Engineer: Our target is a polyketide cyclase from Nocardiopsaceae. The site mixes hydrophobic helical surface, strand backbone and charges of both signs, so how does an 81-residue minibinder cover the greasy parts while satisfying the polar ones?

Target sequence: MRLTRRTGLPEGLRSRISLQRGERVLAVTGGGADAALVATDRALHLPDGHAVPWEHIDRARWTEEGLTFTEEGHGRRVFGVEDPGRLAEVVYERVTATIVVSRHVPLEGGGEDGEGFRLVARRPPGGTDVSWQVHVDEGVDPQDPRVAALAGPELAALRAQMGV

Starting binder: MKLFRYLVKDREKGEHSFGVVEARSFNEALERVKRRYPGASVYPAKEEDPEGLALIRRFPRELSEEALRALDAYVERARRR

Predicted structure:
């Protein structure tokens, strides 16, 4: 194995993904261009060329099926990963690095870590802006009226505590 | 409050997950993640602890018994700080 050689893209893959200026490839799965995942400093590029920003990935895990995660706006994604290699480290590091606040809010009053939701602040790689997301716990209906009722006041309190 | 990155290994399901939790201390972070993933092995690391972060970063790639022992030893030391 040549450690100083390029971590280049599989044949044909470079033409199928769109890298932004300055975007750097960090890991590539094995296999052909039609099945490869390309992790960069900014996003996870899917085999069809769709780029998922790291701050849009939640609930990522490694299972017998491969890489599973929830993409904001698209729902659950599952990709078979033939040879995860360095990709596993990059996914872990990049997703967690986007999280700058994570506050759990229980739906029932008084409960310390009761079932509820998380208010999560994400910062894109290389950016300064923070966006807020609501991630419900497993088993909680995202349409539960208590989620909307509690999220607004809790977000306002968090923003006041942070001076924003 | 402080941020802790974490790794969770669920041997029964053959899965591992990762994320971030907010807590006042290492022990609180450990307890919060354990409640969320009962029965699983839990490995939190404070964001400003390079030893812990390096260990849990490597876990998804290295599943050896030696790596697991290193993670367990790190957690025991961190609980005592």
């Amino acid at each position: 194995m040549r450690l100083t050689r390029r971590t280049g893209l599989p044949e044909g893959l470079r033409s199928r993904i769109s890298l932004q200026r300055g975007e750097r490839v960090l890991a590539v799965t094995g296999g052909g261009a039609d099945a490869a995942l390309v992790a960069t400093d900014r996003a996870l590029h899917l085999p069809d060329g769709h780029a998922v920003p790291w701050e849009h990935i939640d609930r990522a895990r490694w299972t017998e099926e491969g890489l599973t995660f929830t993409e904001e706006g698209h729902g659950r994604r599952v990709f078979g990963v033939e040879d995860p290699g360095r990709l596993a480290e990059v996914v872990y590091e990049r997703v967690t690095a986007t999280i700058v606040v994570s506050r759990h809010v229980p739906l029932e009053g008084g409960g310390e870590d009761g079932e509820g939701f998380r208010l999560v602040a994400r910062r894109p790689p290389g950016g300064t802006d923070v966006s807020w997301q609501v991630h419900v716990d497993e088993g909680v209906d995202p349409q539960d009226p208590r989620v909307a009722a509690l999220a607004g006041p809790e977000l306002a309190a968090l923003r006041a505590q942070m001076g924003v | 409050m402080k941020l802790f990155r974490y790794l969770v290994k669920d041997r029964e399901k053959g899965e591992h997950s990762f994320g971030v939790v907010e807590a006042r201390s290492f022990n609180e972070a450990l307890e919060r993640v354990k409640r969320r993933y009962p029965g699983a092995s839990v490995y939190p690391a404070k964001e400003e602890d390079p030893e812990g972060l390096a260990l849990i970063r490597r876990f998804p790639r290295e599943l050896s018994e030696e790596a697991l022992r290193a993670l367990d030893a790190y957690v025991e030391r961190a609980r005592r700080r």

Analyst: At the outset, the binder's second strand runs across the site, with a helix contributing on either side. Every structure and binding effect here is computed, and none is a laboratory measurement.

Engineer: The first design is Leu3→Asp/Glu22→Lys/Arg36→Asp. Binder Leu3 rests on target Val100, Glu22 touches target Ser102 and forms a salt bridge with Arg103, and Arg36 sits near the target's like-charged Arg118. What happens?

Analyst: The modelled interface deteriorates sharply, leaving no reliable pose, so the starting design stays. Lys22 would put a positive charge beside target Arg103, and Asp3 would replace a hydrophobic contact with a charge. Either could outweigh any relief at position 36.

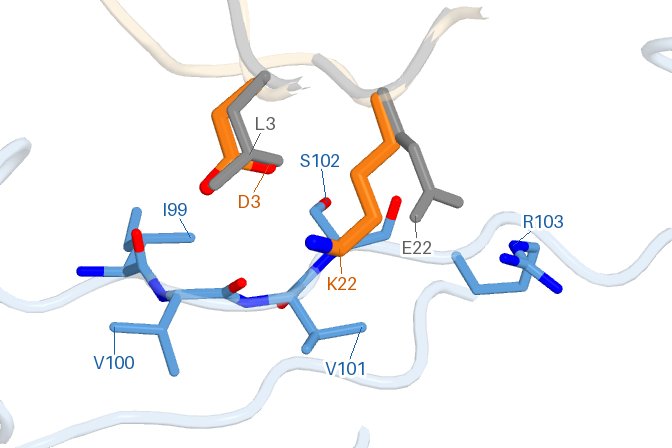
Leu3→Asp and Glu22→Lys are overlaid on the earlier pose near target Val100, Ser102 and Arg103, with old side chains gray, new ones orange and target residues blue. Dashes in these pictures mark polar contacts in a single prediction; the description keeps to bonds found in a majority of the models.

Engineer: What about Met1→Asp/Phe18→Tyr/Arg61→Leu? Binder Met1 grazes target Arg103, Phe18 nestles among target Ala60, Val91, Tyr92 and Val95, and binder Arg61 has no consistent partner.

Analyst: This design is far less likely to bind, by the model, which cannot place it with confidence. Tyrosine may push a hydroxyl into a hydrophobic pocket, though the other mutations could share the blame.

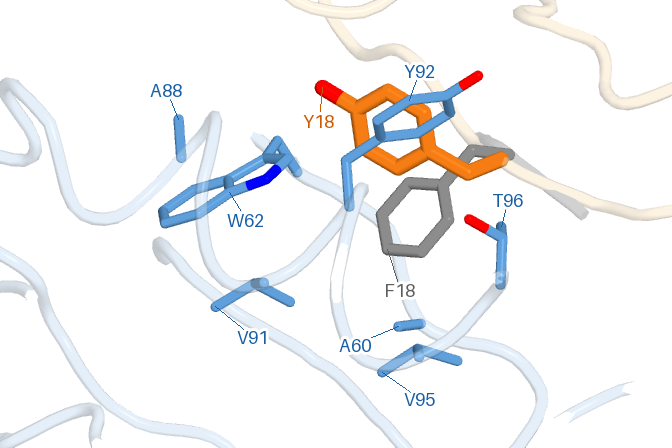
Phe18→Tyr is overlaid on the earlier pose among target Ala60, Val91, Tyr92 and Val95.

Engineer: Take Arg5→Met alone. The arginine lies against target Thr96 and hydrogen-bonds to it.

Analyst: That is predicted to weaken binding greatly, and no dependable pose remains. Methionine keeps a long, flexible chain but lacks the charged, hydrogen-bonding tip, which suggests that the tip matters.

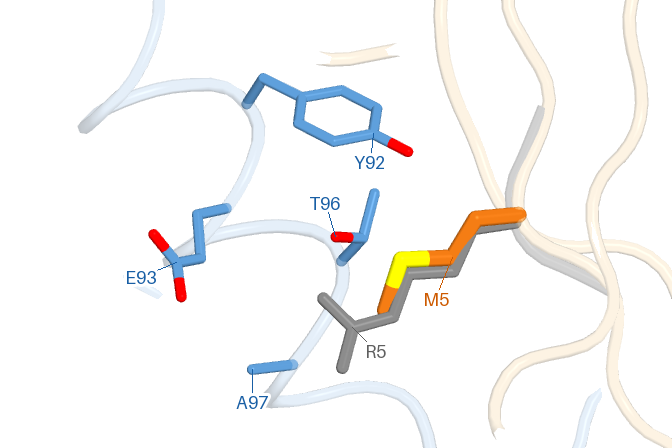
Arg5→Met is overlaid on the earlier pose near target Tyr92, Glu93 and Thr96.

Engineer: And Leu53→Glu? That leucine, on the binder's second helix, makes no lasting contact with the target.

Analyst: The modelled interface improves greatly, making this the best design so far. Glu53 hydrogen-bonds to target Tyr92, probably securing a ring that binder Phe18 and Ile56 already touch. Binder Arg5 also gains contact with Tyr92, Ser17 meets target Arg61, and Arg24 pairs with target Glu112, while binder Arg57 stops packing against target Glu93.

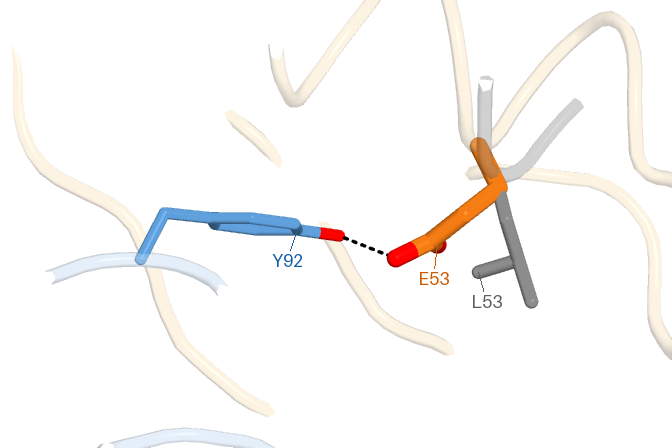
Leu53→Glu is shown beside target Tyr92.

Engineer: With Glu53 kept, consider Leu3→Ile/Arg32→Val/Arg35→Phe. Leu3 touches target Val100. Both arginines form salt bridges with target Asp113, and Arg32 also reaches Glu112.

Analyst: By the model, binding becomes much less likely, with no credible pose. Hydrophobic side chains cannot replace those salt bridges to an acidic loop. That is a plausible cause, although the isoleucine's effect cannot be separated out.

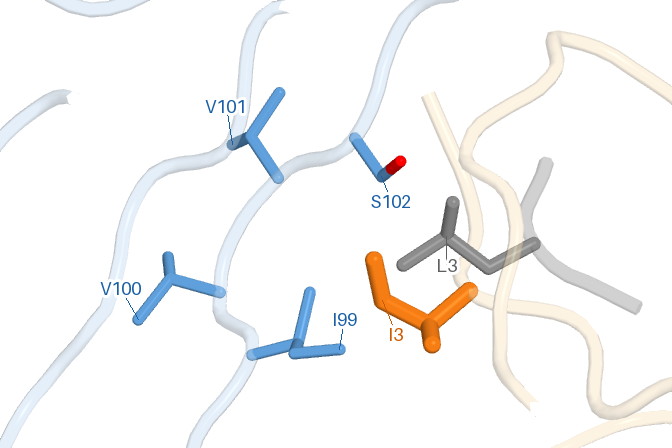
Leu3→Ile is shown near target Ile99, Val100, Val101 and Ser102.

Engineer: How does Leu3→Gln/Arg24→Glu/Leu63→Gly fare? Leu3 still sits on target Val100, Arg24 pairs with target Glu112, and Leu63 just brushes target Pro84.

Analyst: It is predicted to strengthen binding and becomes the best design so far. Gln3 lies against target Val101 and hydrogen-bonds to the backbone of Ser102. Binder Val20 and Glu22 also gain hydrogen bonds to Ser102, the latter backbone to backbone. Glu24 and Gly63 have no steady partners, and binder Arg32 loses its bridge to target Asp113. Better pairing along the target strand may explain the gain, but no single mutation can take the credit.

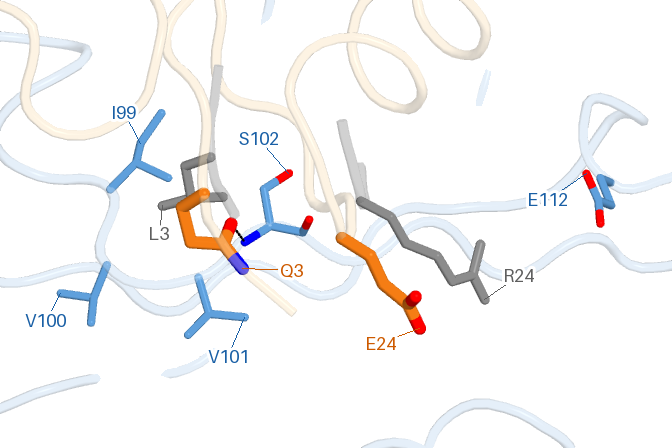
Leu3→Gln and Arg24→Glu are shown with target Val100, Val101, Ser102 and Glu112.

Engineer: From there, what does Gln3→Phe do? It replaces the side chain touching target Val101 and the Ser102 backbone.

Analyst: The modelled interface deteriorates severely, and the binder's placement becomes uncertain. Phenylalanine cannot make the side-chain hydrogen bond. Leucine also lacks that ability yet holds a pose, so the ring's bulk probably matters too. Gln3 stays.

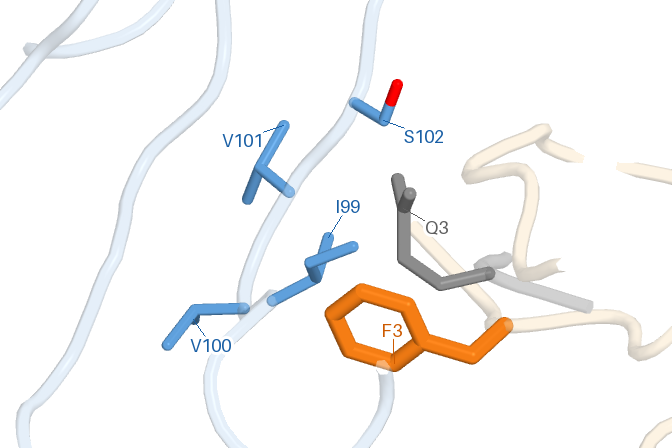
Gln3→Phe is overlaid on the earlier pose near target Val100, Val101 and Ser102.

Engineer: And Ser25→Thr, in a binder loop with no regular target contact?

Analyst: Predicted binding is essentially unchanged, and Ser25 stays. Threonine finds no partner either, so its extra methyl group seems to matter little.

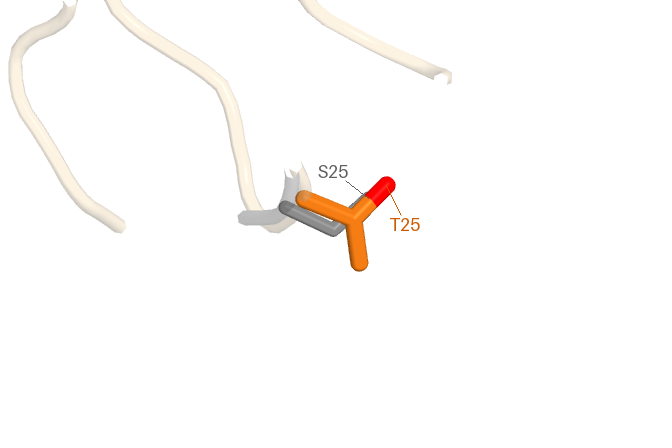
Ser25→Thr is shown with no target residue close enough to draw.

Engineer: What about Glu15→Lys? The glutamate, on the binder's second strand, leans on target Thr63.

Analyst: The design is far less likely to bind, by the model. Lys15 still touches Thr63, and binder Arg57 regains its packing on target Glu93, but binder Glu22 loses its backbone hydrogen bond to target Ser102. Charge reversal may shift the strand, though the local contacts don't explain so large a loss.

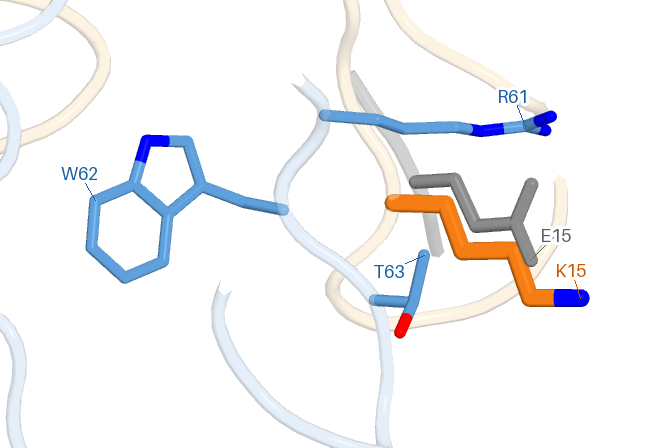
Glu15→Lys is shown beside target Arg61, Trp62 and Thr63.

Engineer: Now Arg5→Ala/Gly14→Leu/Arg61→Met. Binder Arg5 contacts target Thr96, and Gly14 skims target Trp62. At this stage, binder Arg61 touches target Gly85 and forms a salt bridge with Glu89.

Analyst: Together they are predicted to weaken binding drastically, and no trustworthy pose emerges. Alanine would give up the Thr96 contact, methionine cannot form the salt bridge, and leucine may crowd Trp62. Their individual shares are unknown.

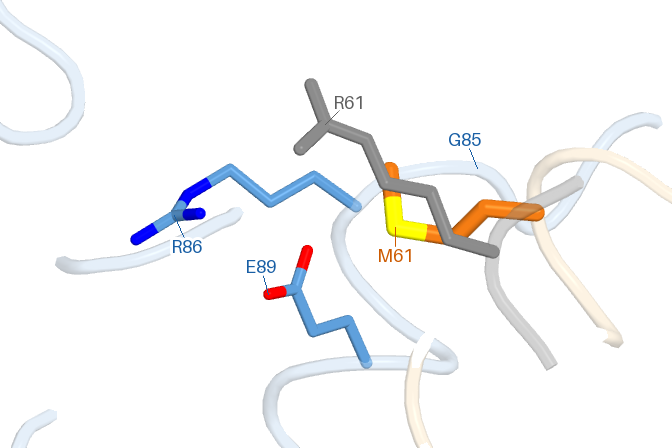
Binder Arg61→Met is overlaid on the earlier pose near target Gly85, Arg86 and Glu89.

Engineer: Suppose the only mutation is Arg61→Glu, replacing that same partner of target Gly85 and Glu89.

Analyst: The modelled interface deteriorates, though less severely. Glu61 still touches Gly85, but now brings a negative charge close to Glu89. Trading attraction for repulsion is the likely cost, and the arginine stays.

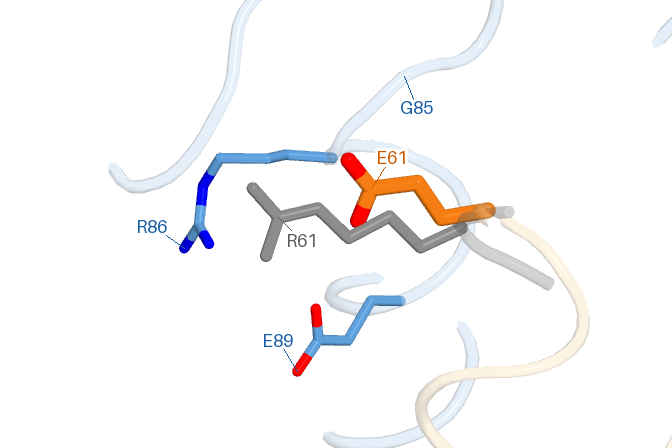
Binder Arg61→Glu is shown beside target Gly85, Arg86 and Glu89.

Engineer: What of Phe18→Ser/Val20→Pro/Pro60→Asp? Phe18 occupies its pocket, now touching target Thr96 too. Val20 contacts target Thr96, Ile99 and Ser102, with a backbone hydrogen bond to Ser102. Pro60 rests on target Ala88.

Analyst: Binding is much less likely, by the model, and the pose is unresolved. Each mutation could contribute: serine would leave the pocket largely empty, proline lacks the backbone NH used in strand pairing, and aspartate would put a charge against alanine.

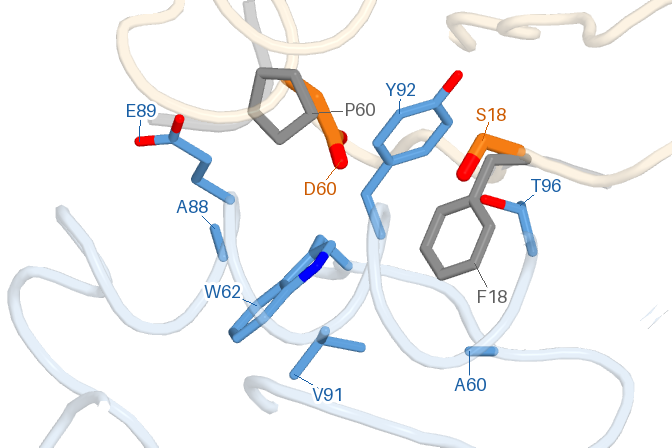
Phe18→Ser and Pro60→Asp are overlaid on the earlier pose near target Ala60, Ala88, Val91 and Tyr92.

Engineer: And Lys9→Tyr? This lysine, on the binder's first strand, has no persistent target contact.

Analyst: The modelled interface improves, and this is now the best design so far. Tyr9 has no steady contact either, and the only difference is that binder Arg61 stops touching target Gly85, so the contacts don't explain the gain. Tyrosine suits strands and might stabilize the binder's own fold.

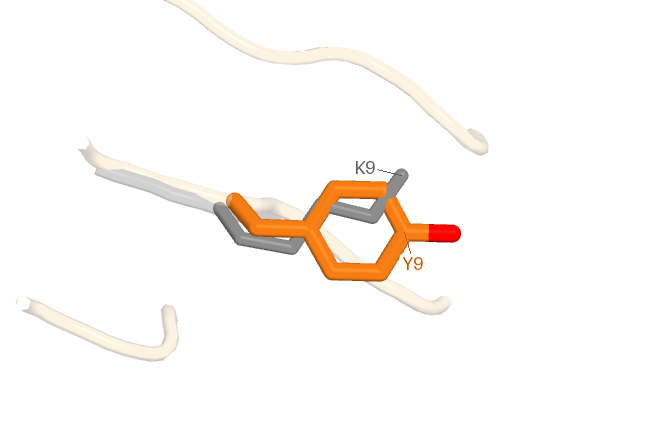
Lys9→Tyr is shown with no target residue close enough to draw.

Engineer: Keeping Tyr9, what does Gly19→Tyr do? The glycine lies between binder Phe18 and Val20, only just reaching target Thr96.

Analyst: It is predicted to weaken binding heavily, with no convincing pose. Neighboring side chains in a strand point opposite ways, so the ring may be forced into the binder's own core, distorting the strand that meets the target.

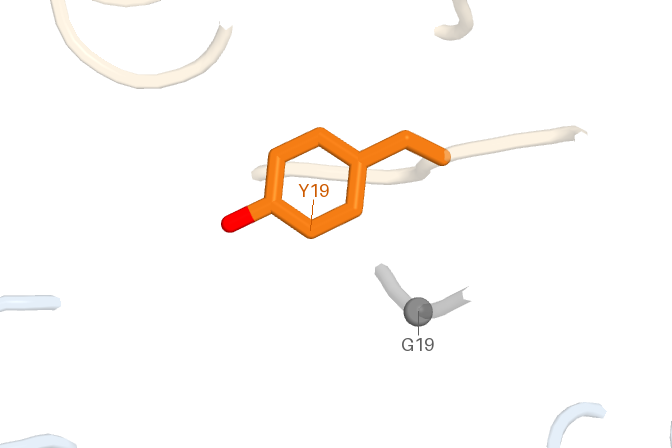
Gly19→Tyr is overlaid on the earlier pose, with no target residue close enough to draw.

Engineer: How about Arg35→Asn? The arginine lies against target Asp113 and forms a salt bridge with it.

Analyst: The modelled interface holds about steady, so Arg35 is retained. Asn35 hydrogen-bonds to Asp113, suggesting that a neutral polar partner can serve as well as a charged one.

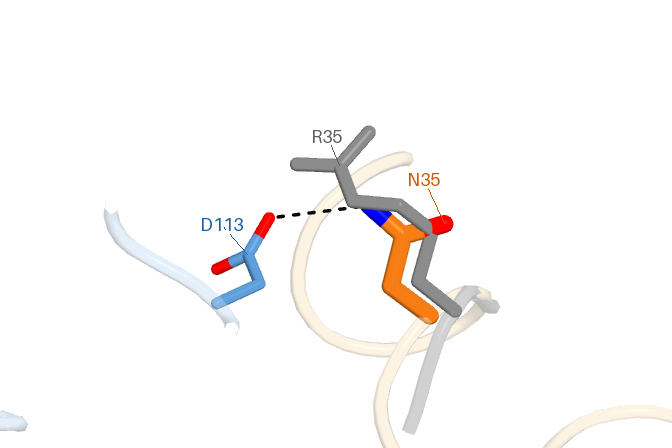
Arg35→Asn is shown beside target Asp113.

Engineer: And Val20→Glu? The valine covers target Thr96, Ile99 and Ser102, and its backbone hydrogen-bonds to Ser102.

Analyst: The model makes binding far less likely and settles on no firm pose. Glutamate could keep the backbone bond, but burying its charge against Ile99 is probably costly. Val20 stays.

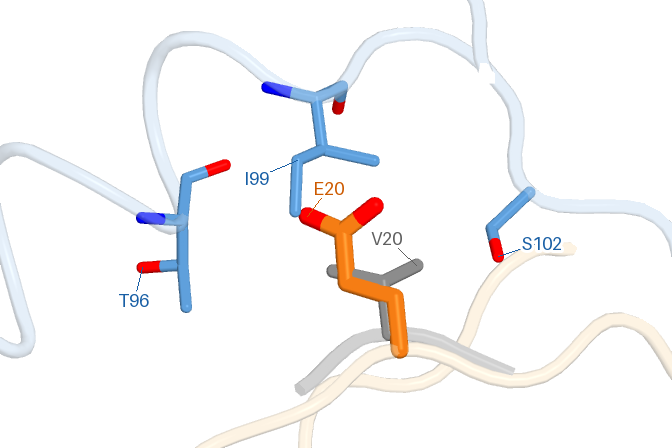
Val20→Glu is overlaid on the earlier pose near target Thr96, Ile99 and Ser102.

Engineer: Which design comes out best overall?

Analyst: The one carrying Leu3→Gln/Lys9→Tyr/Arg24→Glu/Leu53→Glu/Leu63→Gly. Its modelled interface is confident and much improved over the start.

Final binder: MKQFRYLVYDREKGEHSFGVVEAESFNEALERVKRRYPGASVYPAKEEDPEGEALIRRFPREGSEEALRALDAYVERARRR

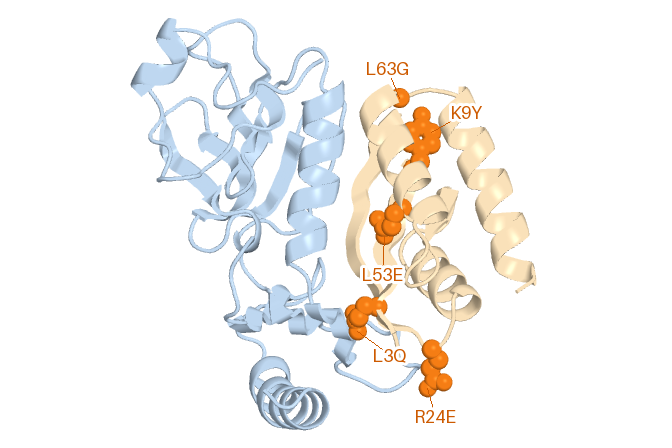
The whole final complex is shown with the target pale blue, the binder pale orange and side chains that differ from the start as orange spheres.

Engineer: So what does this target want from a binder?

Analyst: The predictions favor a hydrophobic center on a strand anchored at both ends. Binder Phe18 fills the pocket around target Ala60, Val91, Tyr92 and Val95, although it is never changed alone, and Val20 covers target Thr96 and Ile99. Backbone hydrogen bonds join binder His16 to target Trp62 and binder Glu22 to target Ser102.

Around that center, they favor matched polar side chains: binder Glu53 for target Tyr92, Gln3 for the target's Ser102 backbone, and Arg5 against target Thr96. Binder Glu22 complements target Arg103, binder Arg61 complements target Glu89, and position 35 can offer target Asp113 either a salt bridge or a hydrogen bond. Glu15 and Tyr9 are also preferred in the binder, for less evident reasons.

They disfavor aromatic bulk at binder positions 3 and 19, methionine at 5, lysine at 15, and a negative charge at 20 or 61.